Researcher: What surface of the target does the binder cover?

Modeller: A patch of strands, a helix and nearby loops, mixing hydrophobic and charged side chains, on a dinitrogenase iron-molybdenum cofactor biosynthesis protein from Bacteroidota. All structures and binding effects here are computed by structure prediction, not measured.

Researcher: The binder is a nanobody, and I number each chain sequentially, without an antibody scheme.

Target: MIAITSTGNTLLAGIDKYFARCSYFLLFNETDGSHIFIENNCRTAKENAGLLAVDMLLKKGVRKVISGEFGMKVKSVLDEKKIQMILISDINKTINDIITLLKGK

Starting nanobody: EVQLVESGGGLVQTGDSLRLSCAASGSIFNIFLTAWFRQAPGKQRELVARVIFDDSIYYADFAKVRFTISRDTAKQTVYLQMSSLRPEDTAVYYCAVLDSAGIYWGQGTQVTVSS

Predicted starting complex, target first:
């Protein structure tokens, strides 16, 4: 399962530059090529939004995360959990641009 | 900036083999994913194969048996070995790269398979 930070809930949305405070996550299933958008309910947390987001993504079986940035605490936890981090600085690309490269069976 | 140059295309006969190459040039960041796509006239561009940095590979169904994606990390080059070519494989073949700076597309190389 790959998670991508998203500014919206459609494939026309862009990659969100924030991990912990992003608006949505797109969850891409590498096995069947399906995807689902989920709202990031962790974004409004007063503390530890990033750690809460990591815990939620782990429970959904996420092993790779694409984002415009990662905070230092989050990087440490993702590394410990052996979740691979993919930083994409070109936030003008759409979610569909990324999904097109990832489409599986 | 990264520039991708595809090569190895051409006119071949049914049953022939071709090896396509995609070489990256310029300033190169860590490559997370490399893919081959193809586009036949009047059709949408379709994924042929991709390789991710952990060596996970995906092939489209039409490619599973006849095509092999590989890479040479030292040369910053990815290959598509195509065998048992058929007229329906006729298309422009594109490589694409996802790295930390974004997505890059090559200009394409034509593959034409005649009877």
């Amino acid at each position: 399962m790959i998670a991508i930070t998203s500014t919206g809930n459609t494939l026309l949305a862009g990659i969100d530059k924030y991990f912990a405070r992003c608006s949505y996550f797109l969850l891409f299933n590498e096995t069947d090529g399906s995807h689902i958008f989920i709202e990031n309910n962790c974004r409004t947390a007063k503390e530890n939004a990033g750690l809460l987001a990591v815990d939620m993504l782990l429970k959904k079986g996420v092993r790779k995360v694409i984002s415009g940035e990662f905070g230092m605490k989050v990087k440490s936890v993702l590394d410990e959990k052996k979740i691979q981090m993919i930083l994409i600085s070109d936030i003008n690309k759409t979610i569909n641009d990324i999904i097109t490269l990832l489409k599986g069976k | 900036e990264v520039q991708l140059v595809e090569s190895g295309g051409g006119l071949v006969q049914t049953g022939d083999s071709l090896r396509l190459s995609c070489a990256a040039s310029g300033s190169i960041f860590n490559i997370f994913l490399t893919a081959w796509f193809r586009q036949a006239p009047g059709k949408q561009r379709e994924l042929v194969a991709r390789v991710i940095f952990d060596d996970s590979i995906y092939y489209a169904d039409f490619a599973k048996v006849r095509f092999t994606i590989s890479r040479d990390t030292a040369k910053q080059t990815v290959y598509l070995q195509m065998s048992s070519l058929r007229p329906e494989d006729t298309a422009v073949y594109y490589c694409a790269v996802l790295d930390s700076a974004g997505i890059y597309w090559g200009q394409g190389t034509q593959v034409t398979v005649s009877s």

Each variant is compared with the parent, the best design so far. Is Ser100→Ala + Ile103→Leu, in CDR3, predicted to bind more tightly or more loosely?

Modeller: More loosely. Neither the starting nanobody nor this variant settles into a reliable pose, so contacts cannot explain it.

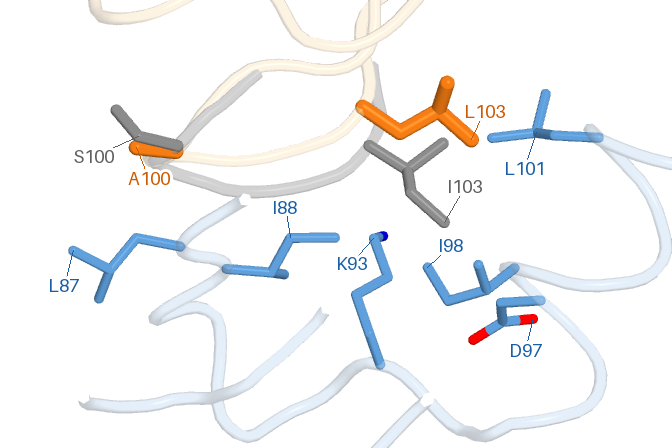
Ser100→Ala + Ile103→Leu near target Leu87, Ile88 and Leu101, with old side chains gray, new ones orange and target residues blue. Throughout, dashed lines are the polar contacts of just the one model drawn; the discussion ignores those that don't recur across predictions.

Researcher: Might Arg50→Tyr + Ser100→Phe be expected to bind more poorly?

Modeller: Yes, poorer binding is expected. Aromatic rings enter CDR2 and CDR3, but the placement stays uncertain.

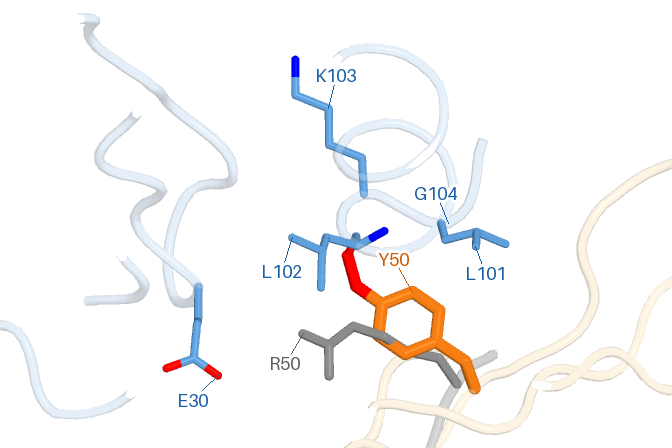
Arg50→Tyr near target Glu30, Leu101 and Leu102.

Researcher: Does Phe32→Met + Leu33→Pro + Arg50→Ser improve predicted binding, or is it a liability?

Modeller: It's a liability. CDR1 loses a ring and gains a rigid proline, and CDR2 loses a charge, but there is still no dependable pose to interpret.

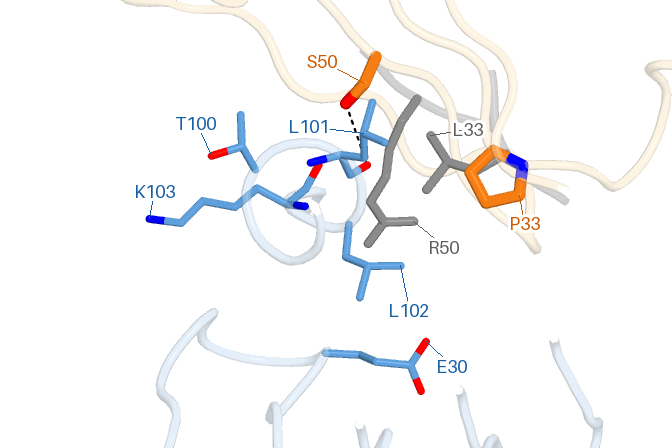
Arg50→Ser and Leu33→Pro near target Glu30, Leu101 and Leu102.

Researcher: Is Phe32→Leu alone modelled as a tighter or a looser binder?

Modeller: Looser. This CDR1 side chain stays hydrophobic but shrinks. With the docking unresolved, I can't point to a lost contact.

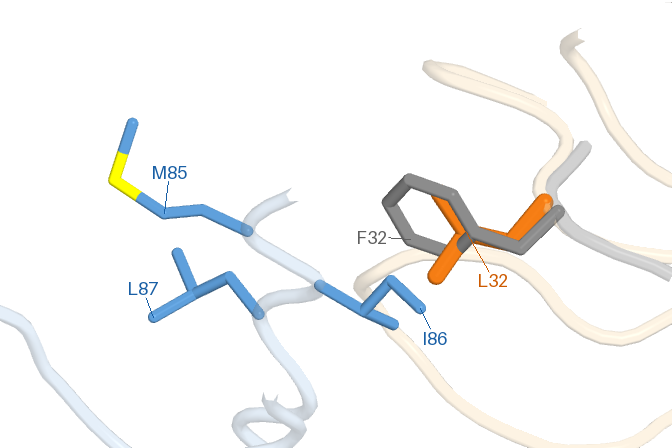
Phe32→Leu near target Met85, Ile86 and Leu87.

Researcher: Would you expect poorer binding from Ser56→Asp + Tyr58→Phe, in CDR2?

Modeller: No, it should bind far better, and it becomes the parent. A well-defined pose appears. Asp56 lies against the target's Lys64 and forms a salt bridge with it, despite the like charge of target Glu30 nearby. Phe58 only grazes target Leu102. The charge pair may anchor the loop, but neither mutation is tested alone.

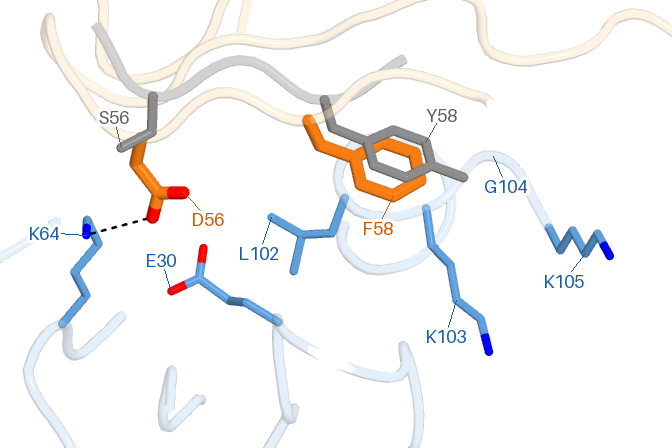
Ser56→Asp + Tyr58→Phe near target Glu30, Lys64 and Leu102.

Researcher: Is Phe53→Lys, also in CDR2, a predicted improvement or a liability?

Modeller: A large liability. Phe53 rests on the target's Lys64, Gln84 and Ile86, whereas lysine keeps only Gln84. The binder's Arg50 gains packing on target Leu102 but loses its salt bridge to Glu30, and framework Leu47 leaves target Lys103. A positive, flexible chain probably suits the surface beside Lys64 less well than a flat ring.

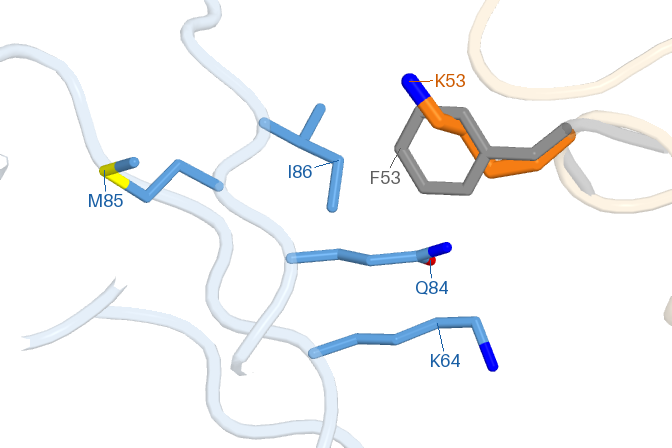
Phe53→Lys near target Lys64, Gln84 and Ile86.

Researcher: Relative to the parent, should Ile52→Trp bind more tightly or more loosely?

Modeller: More tightly, by prediction, so it is carried forward. In CDR2, Ile52 touches just the target's Lys64. Tryptophan spans Ile2, Lys64, Ile86 and Leu102 and hydrogen-bonds to Glu30, suggesting that a broad ring with a polar NH fits this mixed surface. The binder's Asp54 gains a salt bridge to Lys64, and Arg50 now leans on Leu102. In exchange, Phe53 and Asp56 stop packing against Lys64, and framework Phe37 leaves target Thr100.

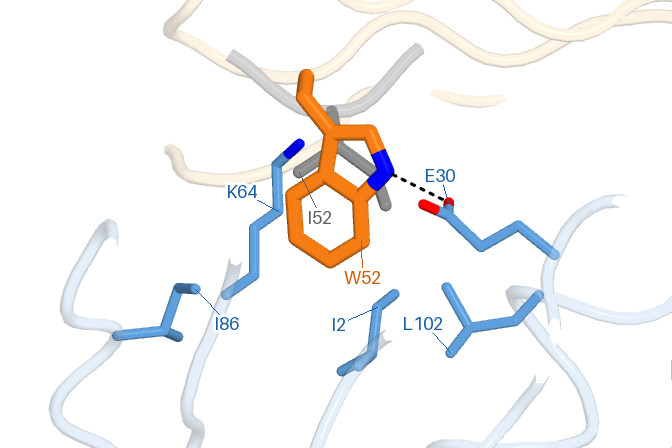
Ile52→Trp near target Ile2, Glu30, Lys64, Ile86 and Leu102.

Researcher: Might Asp99→Ser, in CDR3, be expected to weaken binding?

Modeller: No, binding should be similar, and the parent stays. Either side chain merely brushes target Ile88. The binder's Ser100 loses a hydrogen bond from its backbone to target Ser89, at no apparent cost.

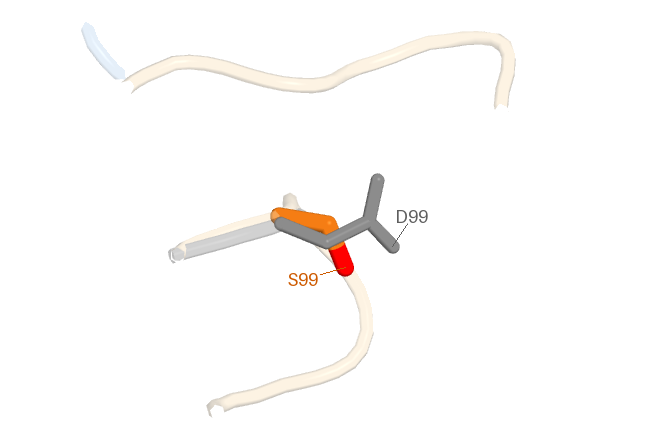
Asp99→Ser, with no target residue close enough to draw.

Researcher: Does Arg50→Ala + Leu98→Asn help or harm predicted binding?

Modeller: It harms it greatly, and the pose becomes unreliable. In the parent, Arg50 makes a salt bridge with target Glu30, hydrogen-bonds to the backbone of Leu102 and packs against that residue. CDR3's Leu98 sits on target Ile88 and Leu101. Alanine lacks arginine's reach and charge, and asparagine is polar for such a greasy spot, so either could be responsible.

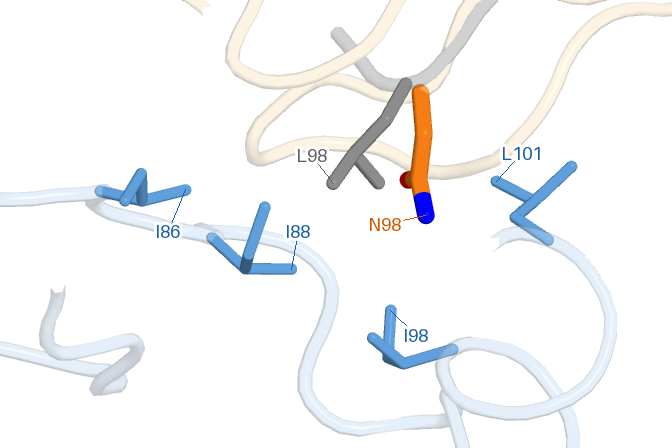
Leu98→Asn, laid onto the parent's pose, near target Ile88, Ile98 and Leu101.

Researcher: Is Asn30→Arg, in CDR1, computed to be tighter or looser?

Modeller: Neither; predicted affinity about matches the parent, which is kept. The binder's residue 30 has no persistent contact with the target in either form.

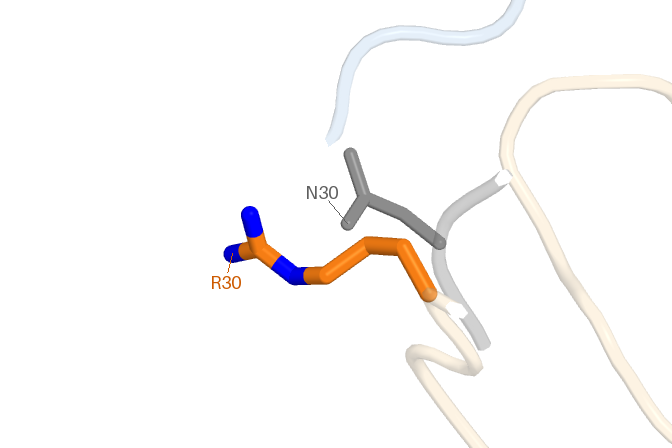
Asn30→Arg, with no target residue within drawing range.

Researcher: Should we expect Arg50→Met + Phe53→Tyr to bind more poorly?

Modeller: Yes, far more poorly, with no trustworthy pose. Methionine keeps some length but cannot pair with target Glu30. Tyrosine adds a hydroxyl to the ring that rests on target Gln84 and Ile86. The lost charge is a plausible cause, though the two effects aren't separated.

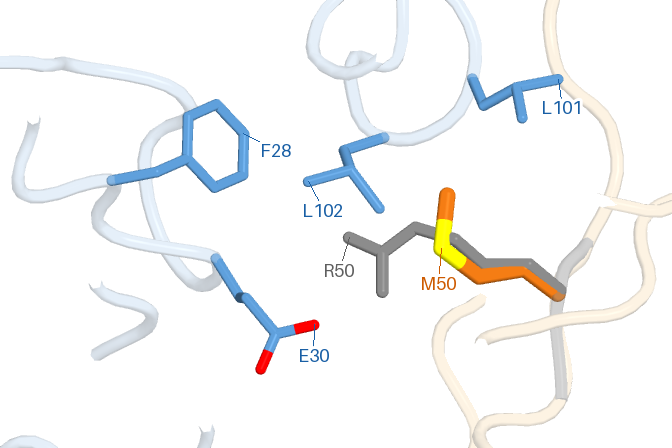
Arg50→Met, overlaid on the parent's pose, near target Phe28, Glu30 and Leu102.

Researcher: Does Leu33→Tyr + Leu98→Val + Ser100→Asn improve modelled binding, or count against it?

Modeller: It counts heavily against it, and the docking turns uncertain. In the parent, Leu33 lightly touches target Leu101 and Leu102, Leu98 covers Ile88 and Leu101, and Ser100's backbone bonds to Ser89. Tyrosine might crowd the helix, or valine fall short of its partners, but I can't single out one mutation.

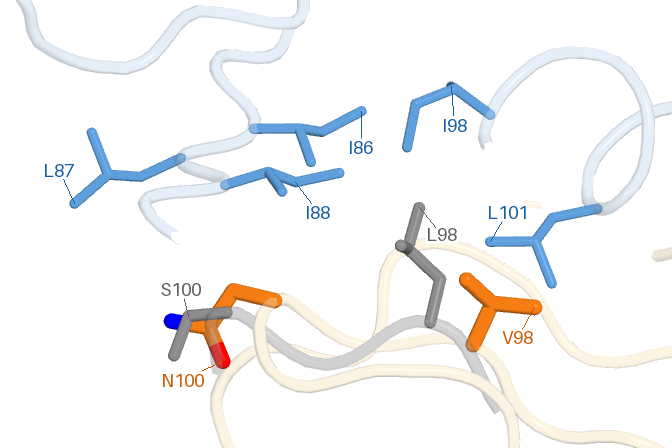
Ser100→Asn and Leu98→Val near target Ile86, Ile88 and Leu101.

Researcher: Is Leu33→Phe + Phe58→Leu a tighter or a looser binder in the predictions?

Modeller: Much looser. Phe33 presses on target Leu101 and Leu102 more fully than leucine does, while residue 58 loses its slight touch on Glu30. The binder's Arg50 gives up both its hydrogen bond and its packing with Leu102, and Leu47 trades packing on target Lys103 for a backbone hydrogen bond with Gly104. Extra contact at one position may come at the expense of its neighbours.

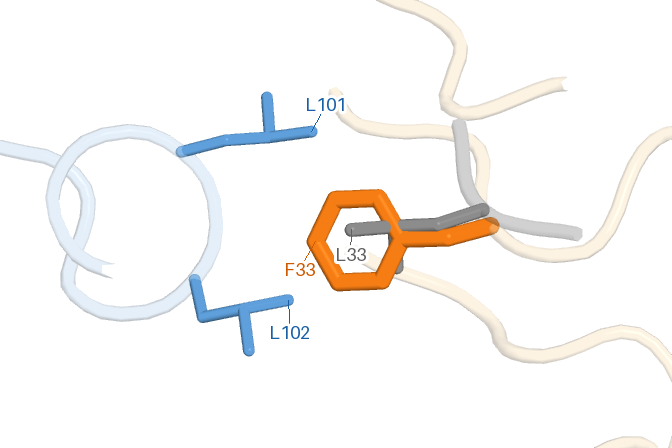
Leu33→Phe near target Leu101 and Leu102.

Researcher: Might Ser100→Asp be expected to bind less well?

Modeller: Yes, weaker binding is predicted. Its backbone hydrogen bonds with target Ser89 survive, but the binder's Ile103 comes away from target Lys93, and framework Trp105 from Leu101. That suggests a shift in CDR3, although the contacts don't show why aspartate would cause one.

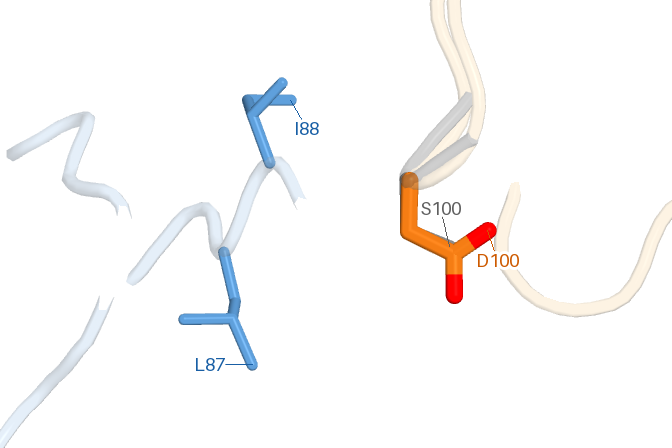
Ser100→Asp near target Leu87 and Ile88.

Researcher: Is Arg50→Met + Trp52→Ile + Phe58→Asn an improvement or a liability for predicted binding?

Modeller: A severe liability, leaving no clear pose. It removes Arg50's salt bridge and Trp52's hydrogen bond, both to target Glu30, along with the broad tryptophan ring. Phe58 contributes only a glancing contact in the parent. Isoleucine is already the weaker choice at 52, which likely accounts for part of the drop.

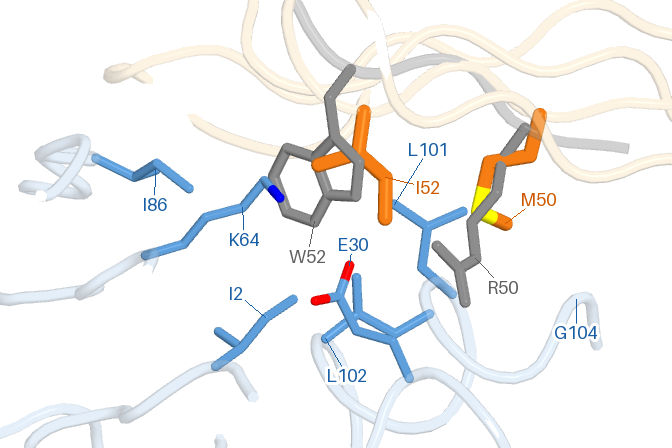
Trp52→Ile and Arg50→Met near target Ile2, Glu30, Lys64 and Leu102.

Researcher: Against the parent, is Asn30→Arg + Asp99→Ser + Ala101→Asp predicted to be tighter or looser?

Modeller: Tighter, and it becomes the parent. Arg30 has no lasting contact, and Ser99 still skims target Ile88. In CDR3, Ala101 grazes target Ser89 and Asp90, and Asp101 only Asp90. The binder's Phe32 gains packing on target Leu87, while Ser100 loses one hydrogen bond to Ser89. The first two mutations are neutral singly, so the gain may come from Asp101 or from the combination. The contacts don't settle it.

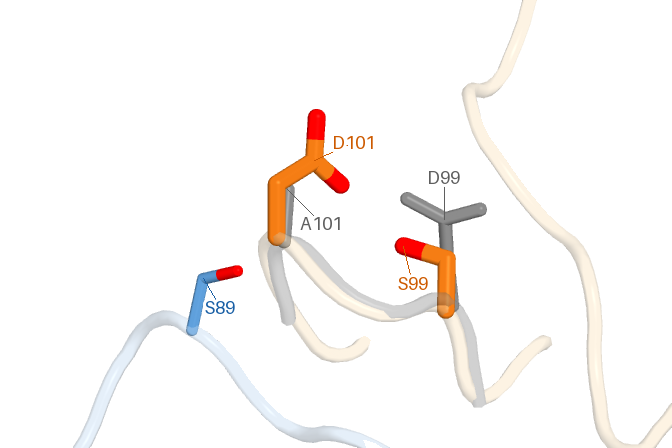
Ala101→Asp and Asp99→Ser near target Ser89.

Researcher: Would Arg30→Asn + Arg50→Lys be expected to bind more poorly?

Modeller: Yes, it should be weaker. Residue 30 stays clear of the target. Lys50 keeps the salt bridge to target Glu30 and the hydrogen bond to Leu102's backbone, but no longer packs on Leu102. The binder's Trp52 gains packing on Glu30, and Phe58 leaves target Gly104. Arginine's flat end may offer more than charge, though this pair doesn't isolate it.

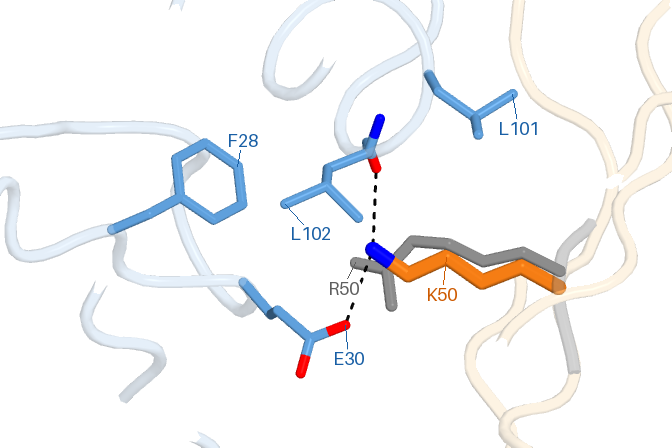
Arg50→Lys near target Phe28, Glu30 and Leu102.

Researcher: Does Phe32→Leu + Leu33→Tyr + Leu98→Pro raise predicted binding, or lower it?

Modeller: It lowers it sharply, and the pose is no longer well defined. The parent's Phe32 lies along target Ile86, Leu87 and Ile88, Leu33 meets Leu101, and Leu98 bridges Ile88 and Leu101. Reshaping all three probably spoils this hydrophobic fit, and proline may also distort CDR3.

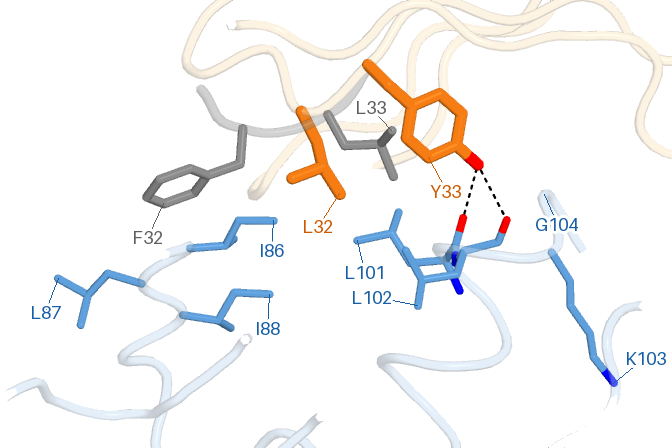
Phe32→Leu and Leu33→Tyr near target Ile86, Leu87, Ile88 and Leu101.

Researcher: Is Arg30→Met modelled as tighter or looser than the parent?

Modeller: Neither; it should bind about equally, so the parent stands. Methionine also finds no steady partner on the target, and Phe58's contact with target Gly104 lapses without evident penalty.

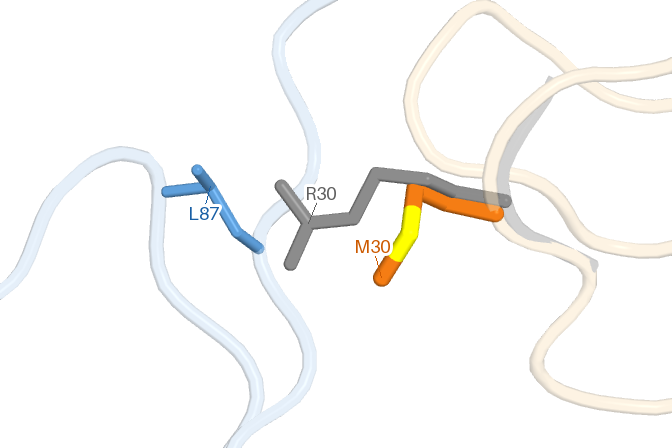
Arg30→Met near target Leu87.

Researcher: Which design is best overall?

Modeller: The one carrying Asn30→Arg + Ile52→Trp + Ser56→Asp + Tyr58→Phe + Asp99→Ser + Ala101→Asp. It has a confidently modelled interface and is predicted to bind far better than the start.

Final nanobody: EVQLVESGGGLVQTGDSLRLSCAASGSIFRIFLTAWFRQAPGKQRELVARVWFDDDIFYADFAKVRFTISRDTAKQTVYLQMSSLRPEDTAVYYCAVLSSDGIYWGQGTQVTVSS

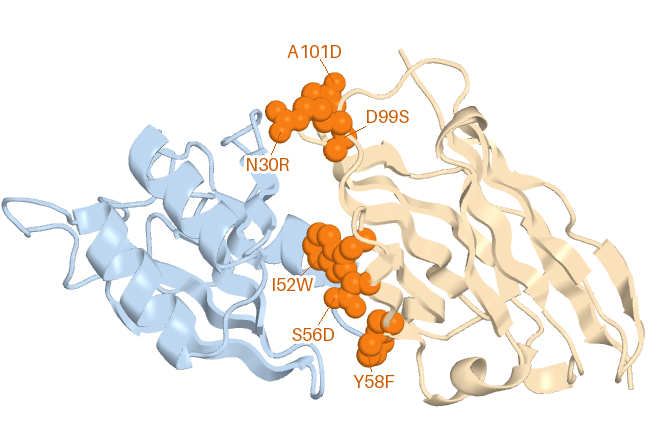
The whole final complex, with the target pale blue, the binder pale orange and side chains that differ from the start as orange spheres.

Researcher: So what does this target want from a binder?

Modeller: The predictions favor a CDR2 that matches two charges: Arg50 for the target's Glu30, and Asp54 and Asp56 for its Lys64. They favor Trp52 spanning target Ile2, Ile86 and Leu102 while bonding to Glu30, with Phe53 on Gln84 and Ile86.

The rest is mostly hydrophobic. The binder's Phe32 covers the strand from Ile86 to Ile88, and its Leu33, Phe37, Leu98, Ile103 and Trp105 gather around target Leu101. Ser100 holds target Ser89 through the backbone. Binder positions 30 and 99 tolerate the changes tried.

The predictions argue against lysine at 53, aspartate at 100 and a return to isoleucine at 52. Every variant replacing Arg50, Leu33 or Leu98 also fares worse, but always with other mutations present, so those warnings are less certain.